Antibody Variants Against LAMTOR5

Our target is late endosomal/lysosomal adaptor and MAPK and MTOR activator 5, or LAMTOR5, from Neocallimastigaceae, possibly just one domain of it.

Here is its sequence: MENQFENTIQKYSSMEDVKGILVTDNNGLCLGCKGTINSNKAAYVSSLVNRAQSISLDNSKPTISIETDNTNFLISSENEIMVALAKQKMNN

The site takes in a helix running through Q10 to S14, a loop carrying the acidic E16 and D17, and strands that present K19, K34 and the hydrophobic L74, I75, V83 and L85. All structures and outcomes we discuss are computed rather than measured.

We start from this antibody Fv: VH: QVQLVESGGGLVKPGGSLRLSCVSSGFTDDNFIHSWVRQAPGGGLEWVANINEFLGFFYYVDSVKGRFTSSRDNTKNSLFLQLNSLRAEDTGIYYCTRGQNSVDNWGQGTLVTVSS VL: DVVLTQSPLSLPVILGQPASISCRSSQSLLDSFGDNLLNWFQQRPGQSPRRLIYKASNRDSGVPERFSGSGSGTDFTLEISRVEAEDVGIYYCMQSATLPYTFGQGTKVEIK

In silico complex, binder last:
């Protein structure tokens, strides 16, 4: 579990404009977080993925994009984890 | 729009040190990600350092780990790369970049030559 | 480390004709969000590298429409639909899927 969080940190911390990373298991247990996403958001992340999956007719787990004025949140799942990224929205 | 200017390169003997600077202008907020890339005399490019200061993430390629350290001067939009224990294979042109989307604004680079 | 292999390494072209450069990766560049994290850079003589394409197929701002990228997984292509004189230079693919980020060997494009 700790290795999955560290691998995710290494992969996404250099990606464009990432200010927050949260990793959770499928049940909403926070496996780790950094930056603007607090660990208390883990259950909301897992709930969003699970509820969005219920919309899908093929039972695949979706990728979720949430756009706010200042922040884009990207949520996806792979294997037994869910990854949430908070990305700074650049308004040029 | 964004302008990056590297400096601090030069000729140095093996084992020596240099401090490279990268001064930027035209950046807006959220310049917390930066990187250093070097180009060998044969043209090969190598991404040597990736930093996300907001997340506290500092990555250096194995060949420079422990010898190179990147930092930032918050008051002047200046980035620094401290090069210690330099070797002949560190010879090249060093570029700074800021943010992954800002990689189309590489400076002209600064030449580091490590030779006896 | 991820190895990127470009072909050809030297590409003489005729003005107004198409050109194509291949980049093959030693491992998949697909991330968890469905993006192929392969980039294309152009380095004109005497200049710094400039990114043309990100995420395999997206042109950066200000990049002419004659440049296009395609591919997925391990096999990627940069195409120039009609080569112009200013397209002379060295083209590199670069992966940003796994640290350390790595470049291909470069393809030198020159006018016949």
């Amino acid at each position: 579990m700790e290795n999955q969080f560290e691998n995710t940190i290494q992969k996404y911390s250099s990606m464009e404009d990432v200010k927050g990373i949260l990793v959770t298991d499928n049940n909403g247990l926070c496996l780790g977080c950094k930056g603007t996403i607090n660990s208390n958001k883990a259950a909301y992340v897992s709930s969003l993925v699970n509820r969005a999956q219920s919309i899908s007719l093929d039972n695949s787990k979706p990728t979720i994009s949430i756009e706010t004025d200042n922040t884009n949140f990207l949520i996806s799942s792979e294997n037994e984890i869910m990854v949430a990224l908070a990305k700074q929205k650049m308004n040029n | 729009q964004v302008q990056l200017v590297e400096s601090g390169g030069g000729l140095v003997k093996p084992g020596g040190s240099l401090r490279l600077s990268c001064v930027s202008s035209g950046f807006t907020d959220d310049n917390f990600i930066h990187s250093w890339v070097r180009q060998a005399p044969g043209g090969g490019l190598e991404w040597v350092a990736n930093i996300n200061e907001f997340l506290g993430f500092f990555y250096y390629v194995d060949s420079v780990k422990g010898r190179f350290t990147s930092s930032r001067d918050n008051t002047k939009n200046s980035l620094f790369l401290q090069l210690n224990s330099l070797r002949a294979e560190d010879t090249g042109i060093y570029y700074c970049t800021r943010g992954q989307n800002s990689v189309d604004n590489w400076g002209q680079g600064t030449l580091v030559t490590v030779s006896s | 480390d991820v190895v990127l292999t470009q072909s050809p390494l030297s590409l003489p072209v005729i003005l107004g004709q198409p050109a194509s450069i291949s980049c093959r990766s030693s491992q998949s560049l697909l991330d968890s969000f469905g993006d192929n994290l392969l980039n294309w850079f152009q380095q004109r003589p005497g200049q710094s590298p400039r990114r043309l394409i990100y995420k395999a197929s997206n042109r950066d701002s200000g990049v002419p429409e004659r440049f296009s990228g395609s591919g997925s997984g391990t096999d990627f292509t940069l195409e120039i639909s009609r080569v112009e004189a200013e397209d002379v230079g060295i083209y590199y693919c670069m992966q940003s899927a796994t640290l350390p980020y790595t470049f291909g060997q470069g393809t030198k494009v020159e006018i016949k």

Numbering is sequential along each chain, and residues labelled heavy or light belong to the antibody. Heavy CDR-H2 lies against the target's helix and K19, CDR-H3 meets its acidic loop, and light CDR-L1 reaches its strands.

1. It seems from the prediction that the heavy F32Y variant binds about as strongly as the running best, our starting design. Neither ring makes steady contact with the target from this CDR-H1 position, so the added hydroxyl presumably finds no partner. We keep phenylalanine.

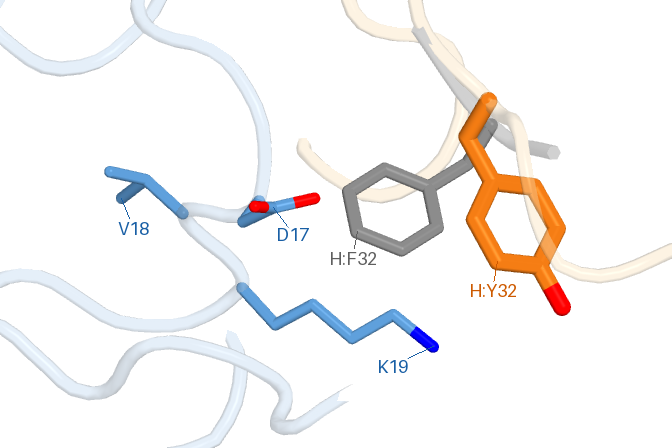
Heavy F32Y near target D17, V18 and K19, with the old side chain gray, the new one orange and target residues blue. Only one of the repeated predictions is pictured each time, with dashes for its possible hydrogen bonds; the text follows the consensus of the predictions, so the two can differ.

2. Through heavy D30Q and heavy N101P the binder is modified in CDR-H1 and CDR-H3, and its predicted affinity holds steady. Heavy D30 forms a salt bridge with target K19 and touches Q88, which glutamine only grazes. Proline gives up the hydrogen bond from heavy N101 to target E16, while heavy L55 picks up target V18. Those polar links may be worth little, or their loss may be offset. We keep neither substitution.

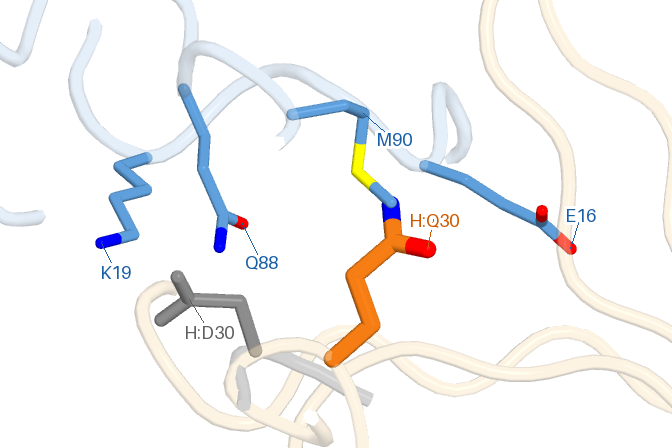
Heavy D30Q with target E16, K19, Q88 and M90.

3. The variant with heavy N52F and heavy L55E has a far lower predicted affinity than the running best, and cannot be placed reliably on the target. In CDR-H2, heavy N52 hydrogen-bonds to the backbone of target S13 and V18, which phenylalanine's ring cannot do. Glutamate puts a charge where leucine nestles among target S13, K19, I21 and K34. Either change could be responsible.

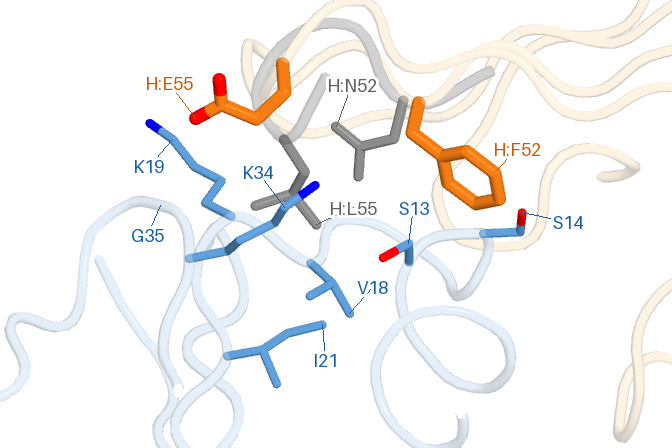
Heavy L55E and N52F, laid onto the earlier pose, with target S13, V18, K19, I21 and K34.

4. Consider heavy Q100Y, which is predicted to leave binding about where it is. Glutamine in CDR-H3 rests against target E16, and tyrosine does the same while also reaching M90. The extra contact brings no evident benefit, so glutamine stays.

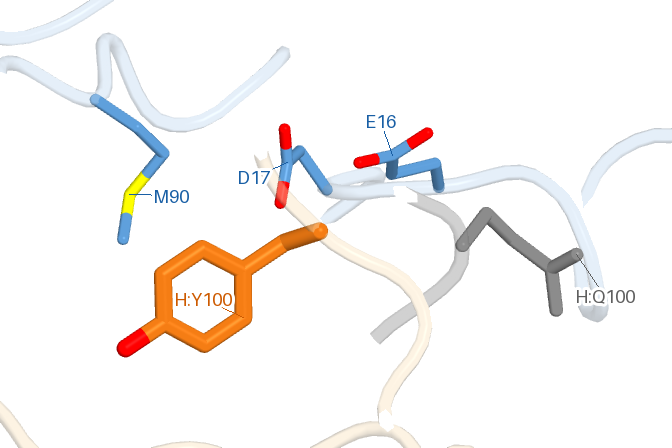
Heavy Q100Y with target E16, D17 and M90, the old binder laid onto the new pose.

5. Relative to the running best, light F33H makes a far poorer predicted binder, with no dependable pose. Phenylalanine in CDR-L1 sits against target Y12, L74, I75, S76 and L85, a largely nonpolar patch. Histidine is aromatic too, but smaller and more polar, and burying its nitrogens here is probably costly.

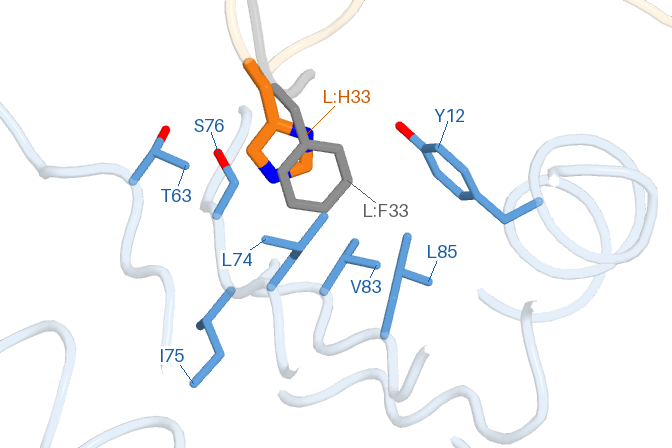
Light F33H, laid onto the earlier pose, with target Y12, L74, I75, V83 and L85.

6. It seems that the heavy I33V variant binds more strongly in the model than the running best. Isoleucine in CDR-H1 touches target E16 and D17, and valine, one carbon shorter, touches only E16. Elsewhere, heavy L55 gains target V18 and light F33 gains target V83. Perhaps the smaller residue lets the antibody settle more snugly. This becomes the running best.

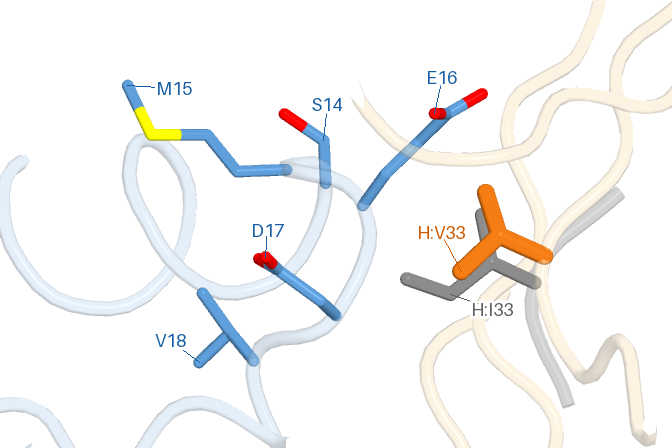
Heavy I33V beside the target's S14 to V18 stretch.

7. With heavy L55R, predicted affinity falls sharply, and the model finds no convincing complex. Leucine now lies against target S13, V18, K19 and K34. Arginine would bring positive charge near two lysines, but the earlier variant containing glutamate also fared badly, so the position may simply need a nonpolar side chain.

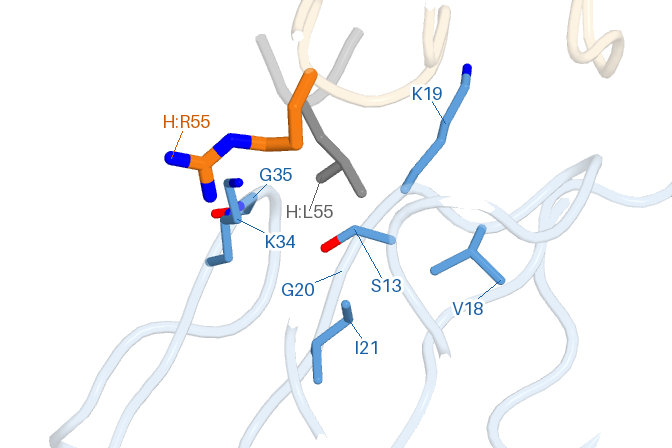
Heavy L55R, laid onto the earlier pose, with target S13, V18, K19, I21 and K34.

8. Seemingly, the computed affinity of the variant with heavy G99R and light L99F is lower than that of the running best. Glycine in CDR-H3 makes a backbone hydrogen bond to target E16, whereas arginine just leans on E16, forming no salt bridge. In CDR-L3, phenylalanine keeps leucine's contact with target Q10 but loses S14. Heavy N52 also loses its bond to target V18. Added bulk may disturb the fit at either position.

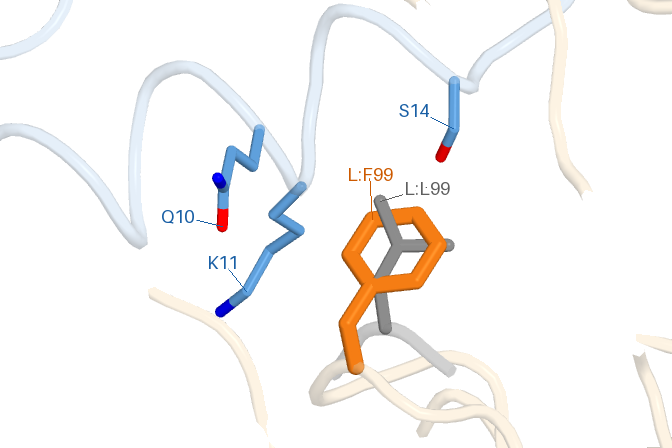
Light L99F with target Q10, K11 and S14.

9. Consider heavy D29Y, which leaves predicted binding essentially unchanged. Neither residue steadily touches the target from this part of CDR-H1. Other contacts shuffle, with heavy L55 trading target V18 for I21 and heavy F57 trading target S14 for I9, to no apparent net effect. Aspartate stays.

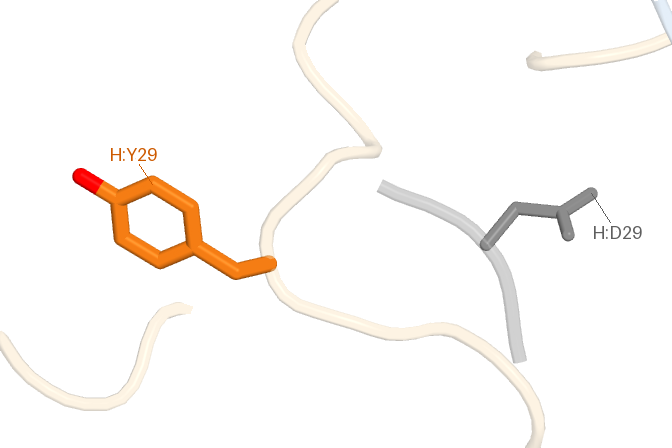
Heavy D29Y, the old binder laid onto the new pose, with no target residue close enough to draw.

10. Relative to the running best, light F33S makes a much weaker predicted binder, whose placement is uncertain. Serine is too small and polar to cover target Y12, L74, I75, V83 and L85 as the ring does. Together with histidine, it suggests that this patch needs substantial hydrophobic contact.

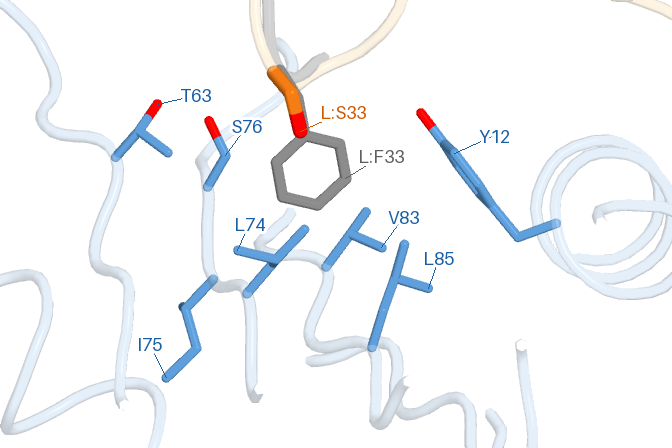
Light F33S, laid onto the earlier pose, with target Y12, L74, I75, V83 and L85.

11. It seems that the variant with heavy F54V and light F33K binds far less strongly in the prediction, which yields no trustworthy pose. Valine shortens a CDR-H2 side chain that lies on target K19 and T36, and lysine brings charge to the hydrophobic patch. Replacing light F33 could account for the whole drop, so we learn little about heavy F54.

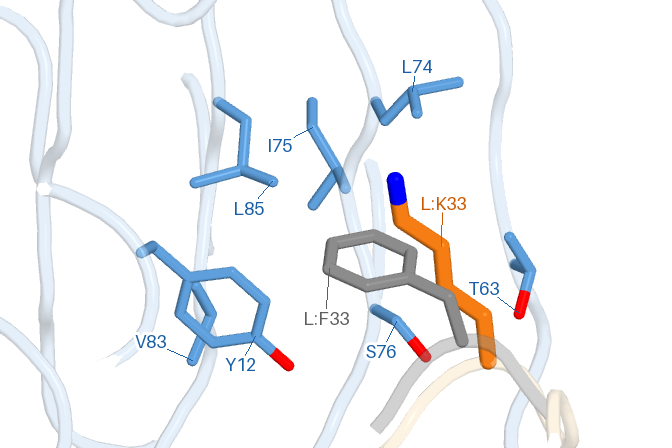
Light F33K, laid onto the earlier pose, with target Y12, L74, I75, V83 and L85.

12. Heavy F57T modifies CDR-H2, and predicted affinity falls. The ring spans target Q10, S13 and S14 along the helix. Threonine hydrogen-bonds to S13 and touches K34, but leaves Q10 and S14. The light chain shifts too, gaining target T63 while losing V83 and hydrogen bonds to Y12 and S14. The new bond apparently cannot replace the ring's broad contact.

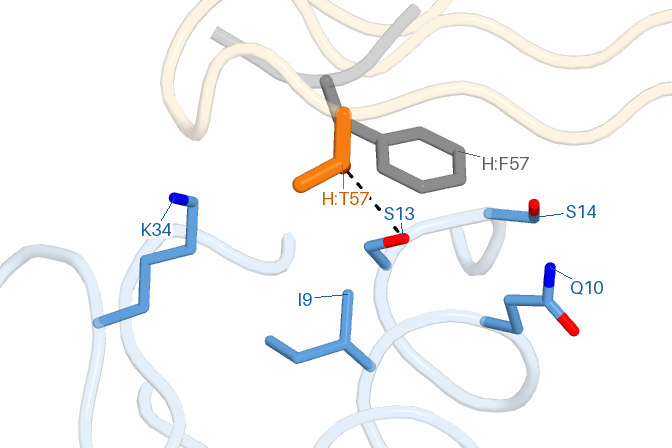
Heavy F57T with target Q10, S13, S14 and K34.

13. Seemingly, the heavy L55N variant's modelled affinity is lower than that of the running best. Asparagine gives up leucine's contacts with target S13, V18, K19 and K34, and hydrogen-bonds to target E6 in a different pose. It is uncharged and close to leucine in size, which again points to a need for hydrophobicity.

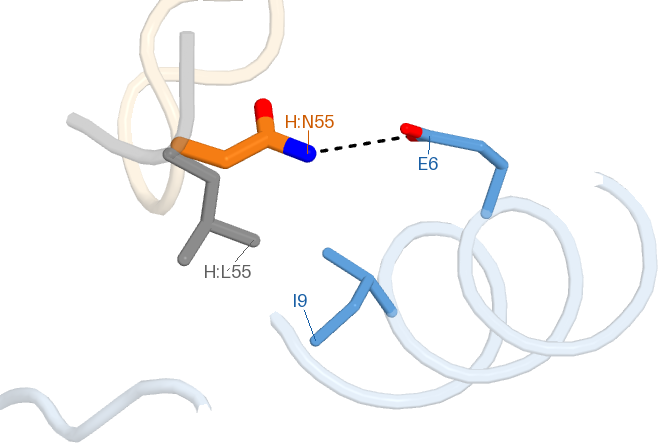
Heavy L55N with target E6 and I9, the old binder laid onto the new pose.

14. Consider light D31R with light F33Y, which are predicted to worsen binding greatly and leave the pose in doubt. Aspartate only brushes target K11, Y12 and M15, and arginine reverses its charge near that lysine. Tyrosine adds a hydroxyl at the hydrophobic patch. Both are plausible liabilities, and this variant cannot separate them.

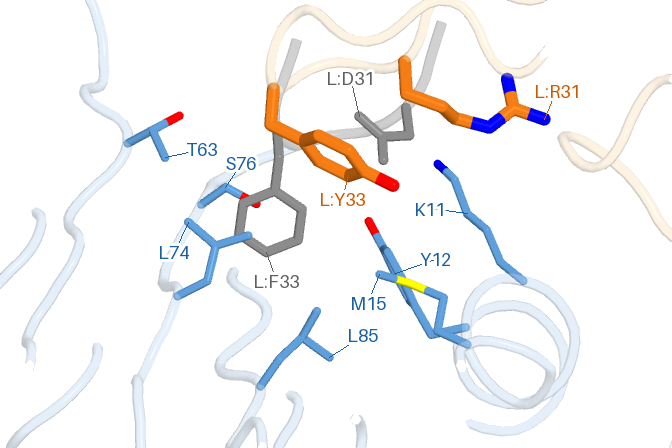
Light F33Y and D31R with target K11, Y12, M15, L74 and L85.

15. Relative to the running best, heavy G99S and heavy S102H make a better predicted binder. Heavy 99 loses its backbone hydrogen bond to target E16, but heavy 102, previously without steady contact, now makes one. Heavy N50 gains target S14, while heavy V33 loses target E16 and heavy L55 loses target V18. CDR-H3 may hold the glutamate more favorably this way, though neither substitution can be credited alone. We carry both forward.

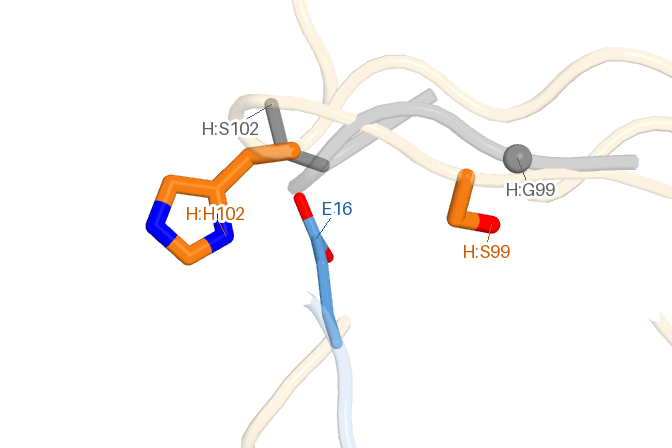
Heavy G99S and S102H with target E16.

16. It seems that the variant with heavy D30N and heavy F54N binds less strongly in the model. Heavy D30 by now only touches target M90, and asparagine instead makes a backbone hydrogen bond to target K19. At heavy 54, asparagine keeps target K19 but loses T36. Heavy F32 also loses contacts it had acquired with target D17, V18 and Q88. The missing ring is a possible cause, though it is not isolated here.

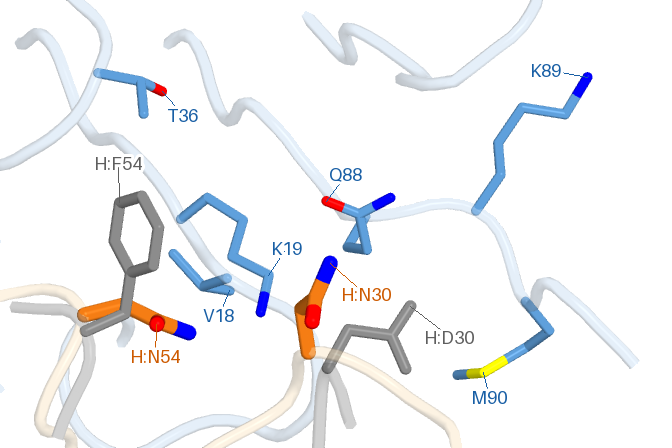
Heavy F54N and D30N with target V18, K19, T36, Q88 and M90.

17. Through heavy F54I and heavy F57L, CDR-H2 exchanges two rings for branched chains, and predicted affinity falls. Isoleucine keeps target K19 but loses T36. Leucine touches target S13 and K34 but leaves Q10 and S14, as threonine did, and light Y101 again loses its hydrogen bond to target S14. Both replacements are hydrophobic, so size or shape probably matters at one or both positions.

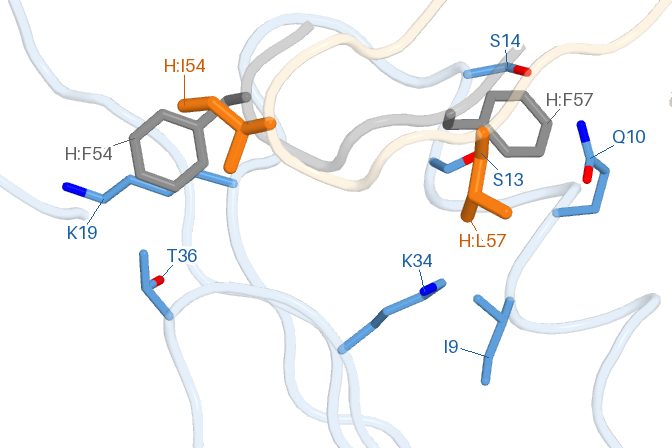
Heavy F57L and F54I with target Q10, S13, S14, K19, K34 and T36.

18. Seemingly, the variant with heavy N31V and light S32I has a higher predicted affinity than the running best. Asparagine makes no steady contact, whereas valine meets target D17, K19 and Q88, as heavy F32 withdraws from that area. Isoleucine gives up serine's hydrogen bonds to target Y12 and E78, keeps the backbone bond to S76, and lies across Y12, S76, S77, E78 and V83. New hydrogen bonds join heavy N101 to target D17, heavy H102 to target E16, and light D31 to target Y12. Broader nonpolar contact and these bonds may both contribute. We keep the pair.

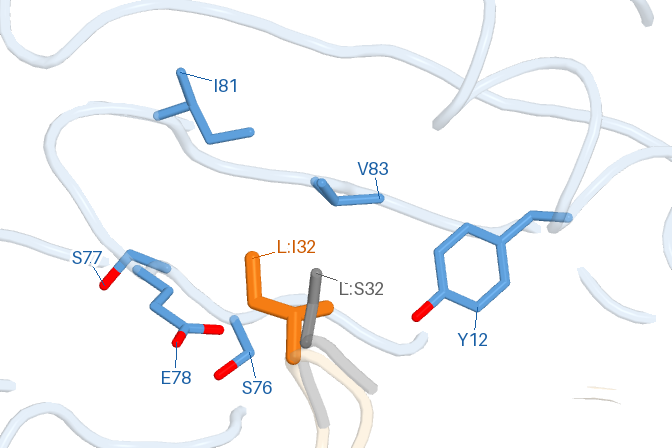
Light S32I with target Y12, S76, S77, E78, I81 and V83.

This last variant is the best overall, carrying heavy N31V, I33V, G99S and S102H and light S32I. It is predicted to bind far better than the start, with a confidently modelled interface.

Here is its sequence: VH: QVQLVESGGGLVKPGGSLRLSCVSSGFTDDVFVHSWVRQAPGGGLEWVANINEFLGFFYYVDSVKGRFTSSRDNTKNSLFLQLNSLRAEDTGIYYCTRSQNHVDNWGQGTLVTVSS VL: DVVLTQSPLSLPVILGQPASISCRSSQSLLDIFGDNLLNWFQQRPGQSPRRLIYKASNRDSGVPERFSGSGSGTDFTLEISRVEAEDVGIYYCMQSATLPYTFGQGTKVEIK

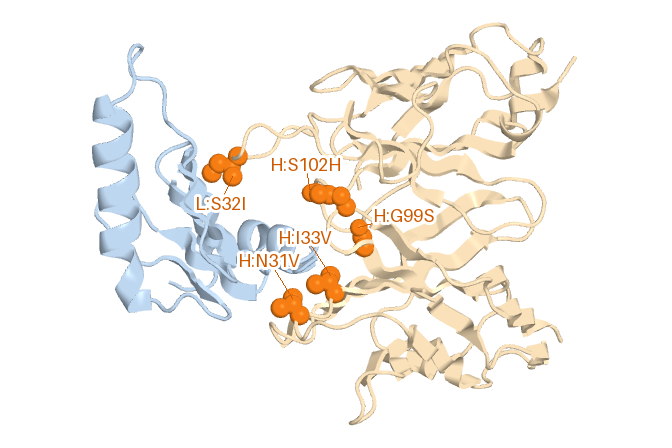
The final complex, with the target pale blue, the binder pale orange and side chains that differ from the start as orange spheres.

So what does this target want? The predictions favor hydrophobic anchors on both chains: phenylalanine at light 33 on the target's Y12, L74, I75, V83 and L85 patch, and leucine at heavy 55 between target K19 and K34. They favor phenylalanine at heavy 57 along the helix and, on evidence from paired substitutions only, phenylalanine at heavy 54 and a backbone-binding asparagine at heavy 52.

Around that core, they favor the smaller valine at heavy 33, the branched pair of heavy V31 and light I32, and heavy S99 with H102, both of which finally hydrogen-bond to target E16. Aromatic substitutions at heavy 29, 32 and 100 bring no predicted gain. Above all, the predictions argue against polar or charged replacements at the anchors, and against shrinking the CDR-H2 rings, even when a new hydrogen bond appears in exchange.